User: The target is acyl carrier protein.

Target sequence: MSIEERVKKIIVEQLGVKEEDVKPEASFVEDLGADSLDTVELVMALEEEFDIEIPDEEAEKITTVQSAIDYVQNNQ

Starting antibody Fv, numbered sequentially along each chain: VH: QVQLQQSGPELVKPGASVKMSCKASGYNFRYYVLGWVKQRTGQGLEWIGEIISLLNEIYYNEKFKDKATLTADKSSNTAYMQLSSLTSEDSAVYFCARYEVNGDKVAKYWGQGTTVTVSS VL: DIELTQSPASLSASVGETVTITCRASGNVGDSLAWYQQKQGKSPQLLVYKASNLADGVPSRFSGSGSGTQYSLKINSLQPEDFGSYYCQHRESPDSVTFGGGTKLEIK

Here is the predicted structure of the unmutated complex.
């Protein structure tokens, strides 16, 4: 599976949303119903899946579906 | 193993401030969501607020936004709560608690509590 | 904000009895309801999460049930270590976390 597909799968699983709602521009908080705890869990799930550590200042910028995909693609 | 160690009991006068600590060990403080809970003698639990360490976000129960100030020091894995303008209503045990990350949204780990006594 | 109403506020029972404590939410909280036990002079400890899942190490004589707005904690065959206070809890958002008023379970 592509990085994009793997990231979207994690978002679907972590946030309990439908795959069709996971659009690039969608905000985790405003569009997908996440709270801040869900965002922490999402960051942890990305780190575990891709065996990376996301610095705090970068984790704060991961606010949309596309930003999560971009970060993983640029840091593998 | 996860542990939350709170600072010792405080005896303070009305109108003063007090600052208590909650030191986390066993895991990286970065992933912790640390909440604070008040319990007056013989009464129930009240949620005060929480710090979400990864996001540098602090949230307060509206009732406590002018009473409590939450801070954290990531380098020492220690969270702090300061209570201001103390009255007898602030006499209570104060717990810190860590919310479990993994979708459960519950406080799995609790500190032993810090007793604050406000007396004239 | 969601309010949680526990009943009864206090309960006397003997070792070996079965008791049920209830928690009513002012709005639908789904499965986002937890139960905590607090023994006298101690910190709260998680018993149940997501309405019905037992936390690690919690004896099987405890069970949680319910959905929507009505939830119950049942304790079968009470043991001496079960006496204390019980609280339900719901976290709606980072700035809205609510506990029920508590149920004090005392030895008869």
């Amino acid at each position: 599976m592509s990085i994009e597909e793997r990231v979207k799968k994690i978002i679907v699983e972590q946030l309990g949303v439908k795959e069709e709602d996971v659009k690039p521009e969608a905000s985790f908080v405003e569009d997908l119903g996440a709270d801040s705890l869900d965002t922490v869990e999402l960051v942890m799930a990305l780190e575990e899946e891709f065996d990376i550590e996301i610095p705090d200042e970068e984790a704060e910028k991961i606010t949309t579906v596309q930003s999560a995909i971009d970060y993983v693609q640029n840091n593998q | 193993q996860v542990q939350l160690q709170q600072s010792g009991p405080e005896l303070v006068k009305p109108g003063a401030s007090v600052k208590m600590s909650c030191k986390a060990s066993g895991y990286n403080f970065r992933y912790y969501v640390l909440g604070w809970v008040k319990q007056r003698t013989g009464q129930g639990l009240e949620w005060i607020g929480e710090i979400i360490s990864l996001l540098n976000e602090i949230y307060y129960n509206e009732k406590f936004k002018d009473k409590a100030t939450l801070t954290a020091d990531k380098s020492s894995n220690t969270a702090y709560m300061q209570l201001s303008s103390l009255t007898s209503e602030d006499s209570a045990v104060y717990f810190c608690a860590r919310y479990e990350v993994n979708g459960d949204k519950v406080a799995k780990y609790w500190g032993q509590g810090t007793t604050v006594t406000v007396s004239s | 904000d969601i309010e949680l109403t526990q009943s009864p506020a206090s309960l006397s029972a003997s070792v070996g009895e079965t008791v049920t404590i209830t928690c009513r939410a002012s709005g639908n909280v789904g499965d986002s309801l937890a139960w905590y036990q607090q023994k006298q002079g101690k910190s709260p400890q998680l018993l149940v999460y997501k309405a019905s899942n037992l936390a690690d190490g919690v004896p099987s004589r405890f069970s949680g049930s319910g959905s929507g707005t009505q939830y119950s904690l049942k304790i079968n065959s009470l043991q001496p270590e079960d006496f204390g206070s019980y609280y339900c809890q719901h976290r709606e958002s980072p700035d809205s976390v609510t506990f029920g008023g508590g149920t004090k379970l005392e030895i008869k």

Expert: Every structure and every effect on binding here is a computed prediction, not a measurement.

User: Summarise what the replacement VH K105I does to binding.

Expert: Predicted binding is reduced, so the starting design remains the running best. This CDR-H3 position trades a positive charge for a branched hydrocarbon, but neither version is placed reliably on the target, so contacts cannot explain the loss.

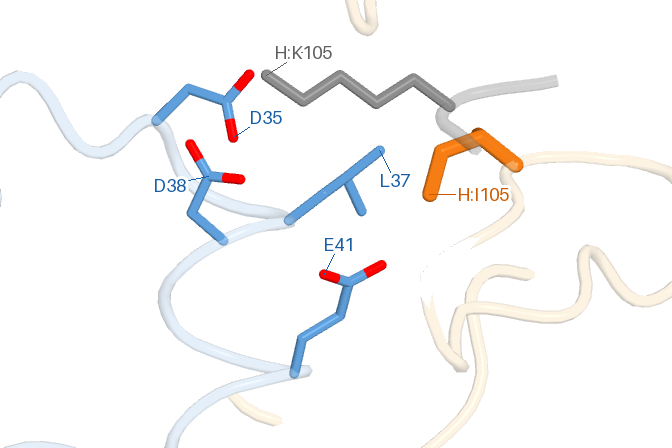
VH K105I with target Asp35, Leu37, Asp38 and Glu41, showing the old side chain in gray, the new in orange and target residues in blue. These views use one predicted model apiece and draw its polar contacts as dashes; the description keeps to bonds found in a majority of the models.

User: Does VH D104E bind less well than the running best?

Expert: No, it is predicted to bind about as well, and VH Asp104 stays. The replacement lengthens an acidic CDR-H3 side chain by one carbon, and the binding geometry remains uncertain.

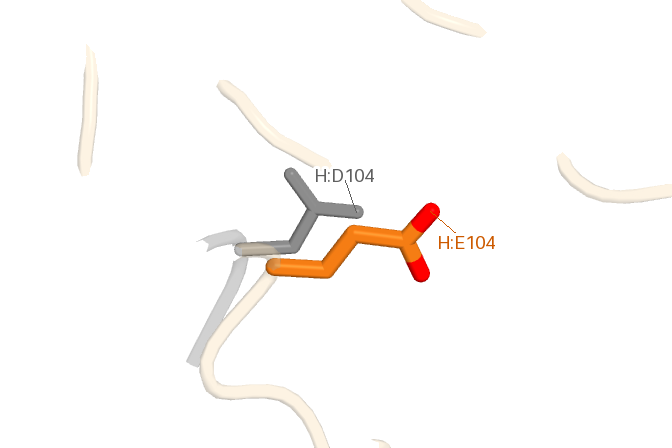
VH D104E, with no target residue near enough to draw.

User: Is VH R30Y a better binder than the running best?

Expert: No, it is modelled as a poorer binder, so VH Arg30 stays in CDR-H1. Its positive charge may suit this acidic target, though neither version has a dependable placement to confirm that.

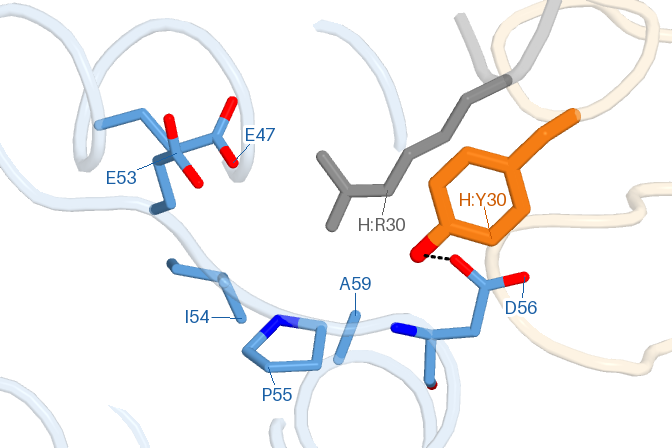
VH R30Y with target Glu47, Glu53, Ile54 and Asp56.

User: How would VH Y31N change engagement with the target?

Expert: It weakens predicted engagement and is dropped. CDR-H1 exchanges a broad aromatic ring for a small amide, which might cost packing surface, but the complex is too uncertain to identify a lost contact.

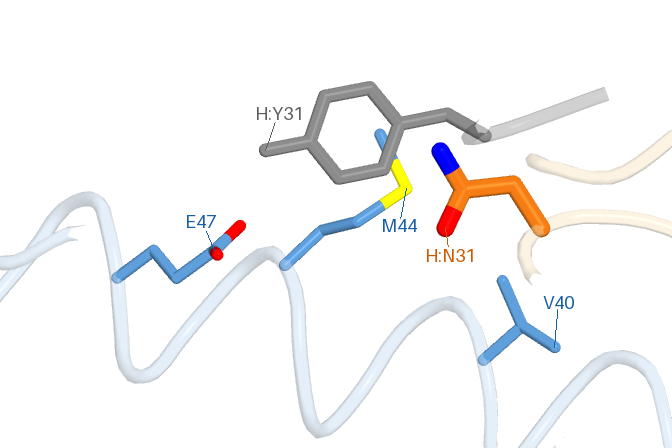
VH Y31N with target Val40, Met44 and Glu47.

User: If VH E57T were made, would it lose grip on the target?

Expert: No, its grip is expected to tighten, and it becomes the running best. The antibody now has a credible placement, although VH Thr57 in CDR-H2 makes no consistent target contact. Removing a negative charge may ease repulsion from the acidic target.

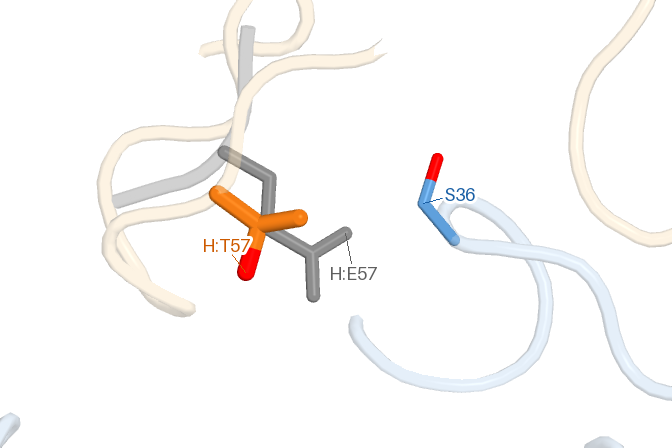
VH E57T with target Ser36.

User: Summarise the effect of VH Y32Q, S53I and L55F together.

Expert: Predicted binding is enhanced, and all three carry forward. In CDR-H2, VH Leu55 rests against target Ser36, Thr39 and Val40. Phenylalanine leaves target Ser36, keeps the other two and reaches Val43, Ala59 and Glu60, plausibly covering more nonpolar helix surface. VH positions 32 and 53 have no stable target contact before or after.

Elsewhere, VH Tyr31 meets target Glu47 and VL Pro94 meets target Asp35, while VL Ser93 and Asp95 lose hydrogen bonds to target Gly33 and Ser36, respectively. No single replacement can take the credit.

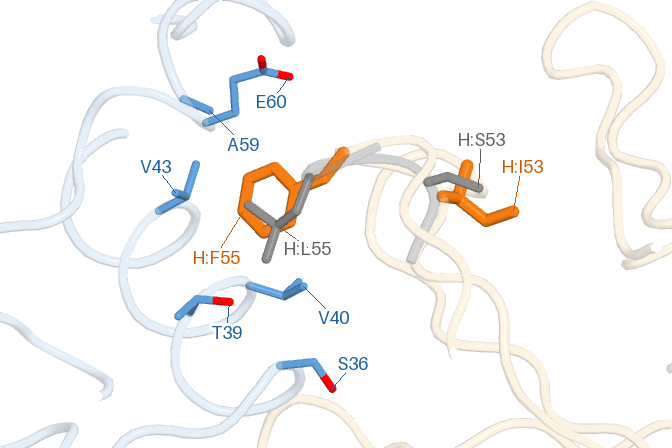
VH L55F and S53I with target Thr39, Val40, Val43, Ala59 and Glu60.

User: Does VH N102R bind less well than the running best?

Expert: No, it is predicted to bind better and is kept. In CDR-H3, VH Asn102 hydrogen-bonds through its backbone to target Glu41. Arginine instead lies along target Glu41 and Met44 and forms a salt bridge with Glu48.

Its reach and charge probably outweigh the contacts lost by VH Val101, VH Gly103 and VL Pro94. Meanwhile, VL Asp95 regains a hydrogen bond to target Ser36 but sits near the like charge of target Asp35.

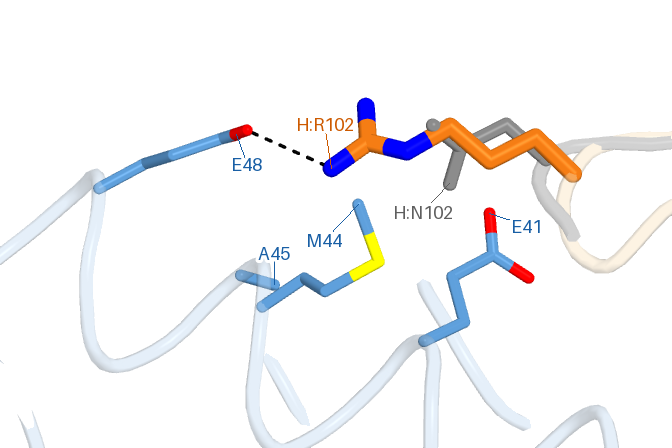
VH N102R with target Glu41, Met44, Ala45 and Glu48.

User: Do VH F55L, G103H and K105E together make a better binder?

Expert: No, the predicted binder is far poorer, and all three are discarded. VH Lys105 forms salt bridges with target Asp35 and Asp38, whereas glutamate puts a negative charge beside both. VH Leu55 retains only target Thr39 from the ring's patch, and VH His103 loses glycine's faint contact with target Glu41. Repulsion and reduced packing are both likely causes, but this trial cannot separate them.

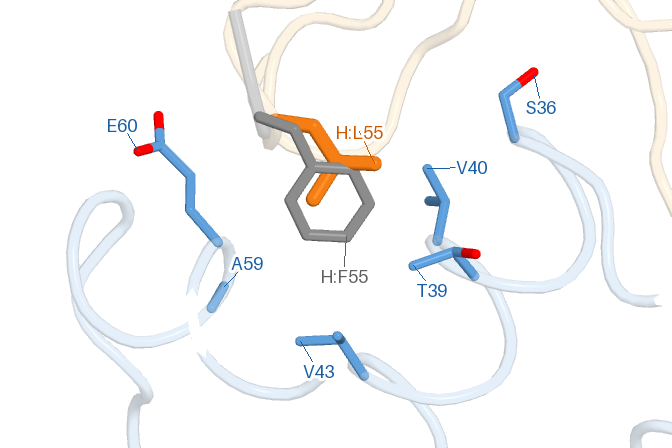
VH F55L with target Thr39, Val40, Val43, Ala59 and Glu60.

User: How would VH L54R, V101L and G103K change engagement?

Expert: They greatly weaken predicted engagement, and none is kept. Beforehand, VH Leu54 sits against target Val40, Val43 and Ala59, VH Val101 meets target Leu37, Val40 and Glu41, and VH Gly103 grazes target Glu41. Afterwards, the antibody has no reliable placement. A charge on the nonpolar patch or crowding in CDR-H3 could be responsible.

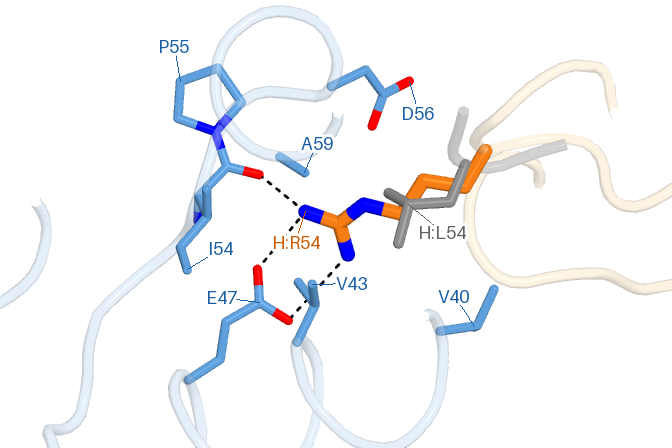
VH L54R with target Val40, Val43, Asp56 and Ala59.

User: Would VH Y99F lose grip on the target?

Expert: No, its computed grip stays about the same, and VH Tyr99 remains. Either ring at this CDR-H3 position rests on target Leu37, suggesting that the hydroxyl adds little.

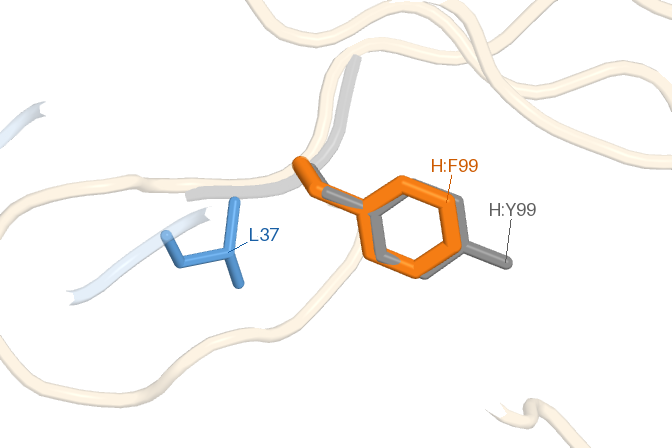
VH Y99F with target Leu37.

User: Summarise the binding consequence of VL R91Y.

Expert: Predicted binding is reduced, so VL Arg91 stays in CDR-L3. Both side chains hydrogen-bond to target Ser36 and touch Leu37, and the variant adds contact between VH Lys74 and target Asp56. These contacts do not explain the decline, though losing a positive charge near an acidic surface might.

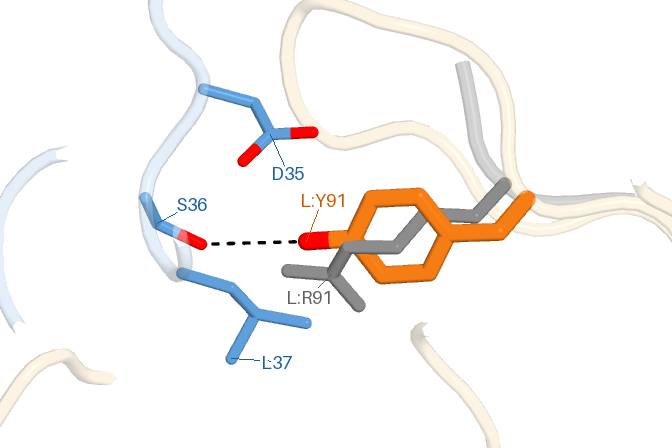
VL R91Y with target Asp35, Ser36 and Leu37.

User: Does VH I52V bind less well than the running best?

Expert: No, it is modelled to bind better and carries forward. In CDR-H2, VH Ile52 presses on target Ser36, while the smaller valine only brushes target Ser36 and Val40. VL Pro94 now meets target Ser36, and VH Val101 leaves target Leu37. VL Asp95 loses both its hydrogen bond to target Ser36 and its closeness to target Asp35. The smaller side chain may let neighbouring loops settle with less repulsion.

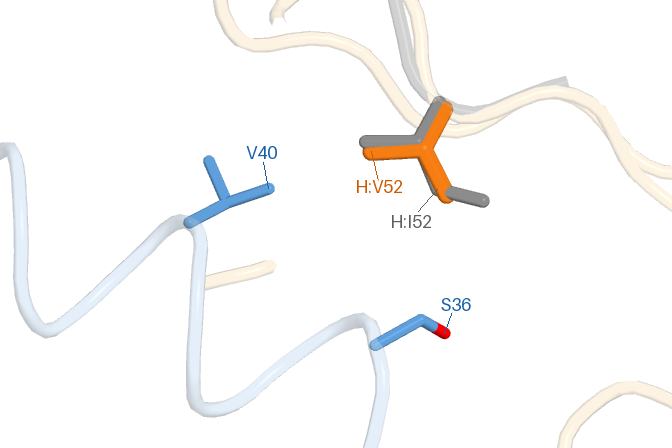
VH I52V with target Ser36 and Val40.

User: Is the version with VH L54I, VH G103L and VL R91K a better binder?

Expert: No, it is predicted to be far poorer, and the running best stands. There, VL Arg91 has a salt bridge to target Asp35, a hydrogen bond to Ser36 and contact with Leu37; lysine merely grazes Leu37. VH Ile54 only skims the patch that leucine covers, VH Leu103 has no lasting target contact, and VH Arg102 loses its packing against target Glu41 and Met44. Shape seems to matter even when charge or hydrophobicity is preserved, though the three effects are entangled.

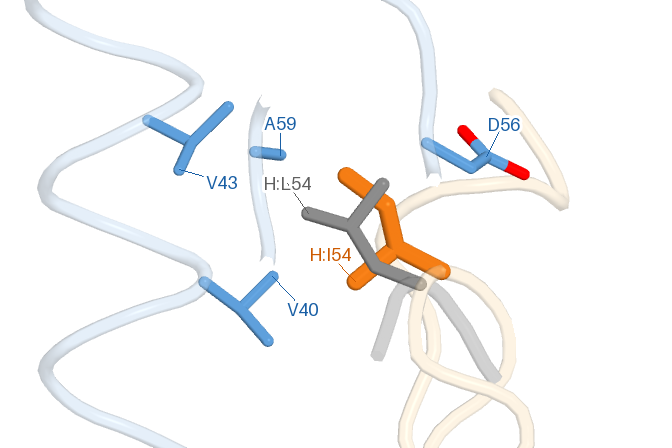
VH L54I with target Val40, Val43, Asp56 and Ala59.

User: How would VH K105R change engagement?

Expert: It weakens computed engagement, so VH Lys105 stays. Arginine keeps the salt bridges to target Asp35 and Asp38 and the contact with Leu37, and adds a bridge to Glu41. The contacts therefore do not account for the result; the bulkier tip may simply fit less comfortably.

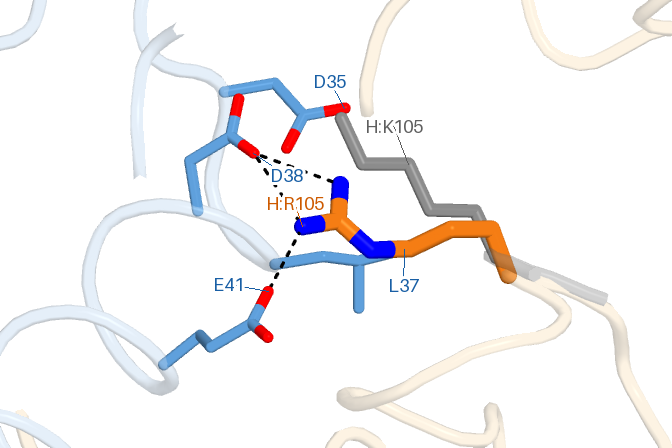
VH K105R with target Asp35, Leu37, Asp38 and Glu41.

User: If VH A107L were made, would it lose grip?

Expert: No, its predicted grip tightens, making it the running best. Neither side chain has a persistent target contact, so the benefit may come from reshaping CDR-H3. VH Val101 shifts from target Val40 and Glu41 to Met44, which VH Tyr27 also reaches, and the backbone of VH Arg102 gains a hydrogen bond to target Glu41.

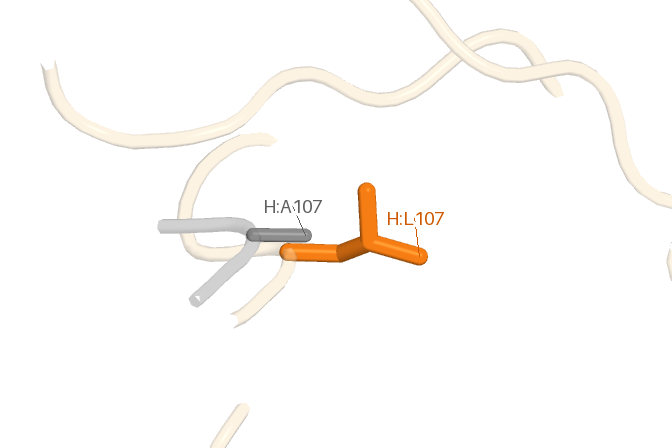
VH A107L, with no target residue near enough to draw.

User: Summarise what VH Y99V does to binding.

Expert: Predicted binding is greatly reduced, and VH Tyr99 stays. Valine scarcely reaches target Leu37, on which the ring rests. VH Tyr27, Tyr31 and Leu54 also lose contact with target Met44, Val40 and Ala59, respectively. Since phenylalanine is tolerated here, a large ring probably supports the wider interface.

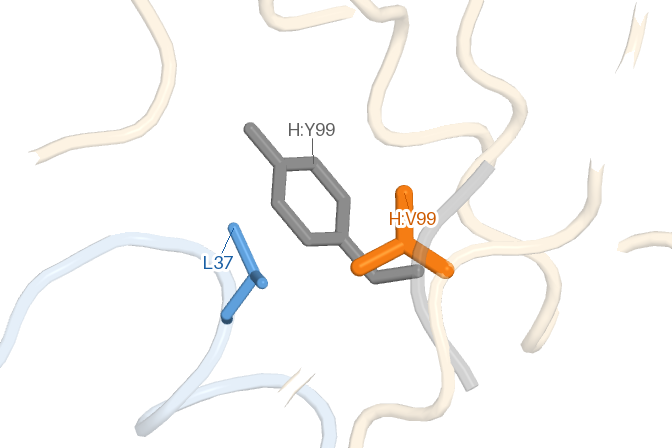
VH Y99V with target Leu37.

User: Which design is best overall, and what does this target want from a binder?

Expert: The best design carries VH Y32Q, I52V, S53I, L55F, E57T, N102R and A107L, with VL unchanged. It is predicted to bind far better than the start, through a confidently modelled interface.

Final sequence: VH: QVQLQQSGPELVKPGASVKMSCKASGYNFRYQVLGWVKQRTGQGLEWIGEIVILFNTIYYNEKFKDKATLTADKSSNTAYMQLSSLTSEDSAVYFCARYEVRGDKVLKYWGQGTTVTVSS VL: DIELTQSPASLSASVGETVTITCRASGNVGDSLAWYQQKQGKSPQLLVYKASNLADGVPSRFSGSGSGTQYSLKINSLQPEDFGSYYCQHRESPDSVTFGGGTKLEIK

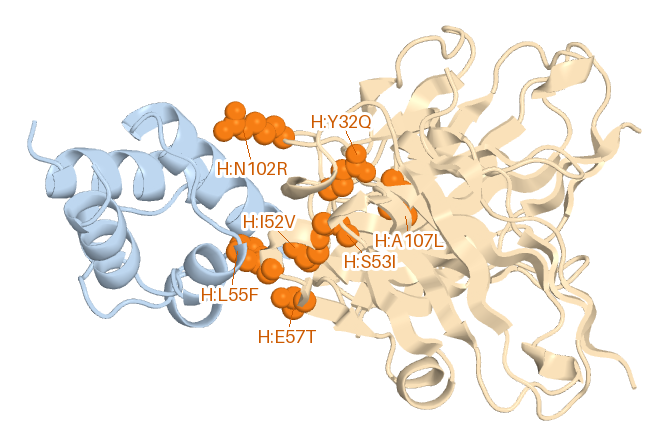
The whole final complex, with the target pale blue, the binder pale orange and side chains that differ from the start as orange spheres.

The predictions favor positive charges facing the target's acids: VH Lys105 at target Asp35 and Asp38, VL Arg91 at target Asp35, VH Arg102 at target Glu48, VH Arg30 at target Glu47 and Asp56, and framework VH Lys74 at target Asp56.

Between those charges, they favor nonpolar and aromatic packing. VH Leu54 and Phe55 cover target Val40, Val43 and Ala59, a ring at VH position 99 meets target Leu37, and VH Tyr27, Tyr31 and Val101 gather around target Met44. Valine at VH 52, threonine at VH 57 and leucine at VH 107 appear to help indirectly.

They disfavor removing the charge at VH 30, VH 105 or VL 91, losing the ring at VH 31 or 99, and even swapping VH Lys105 for arginine. Replacing VH Leu54 or enlarging VH Gly103 also looks risky, although those changes appear only alongside other replacements.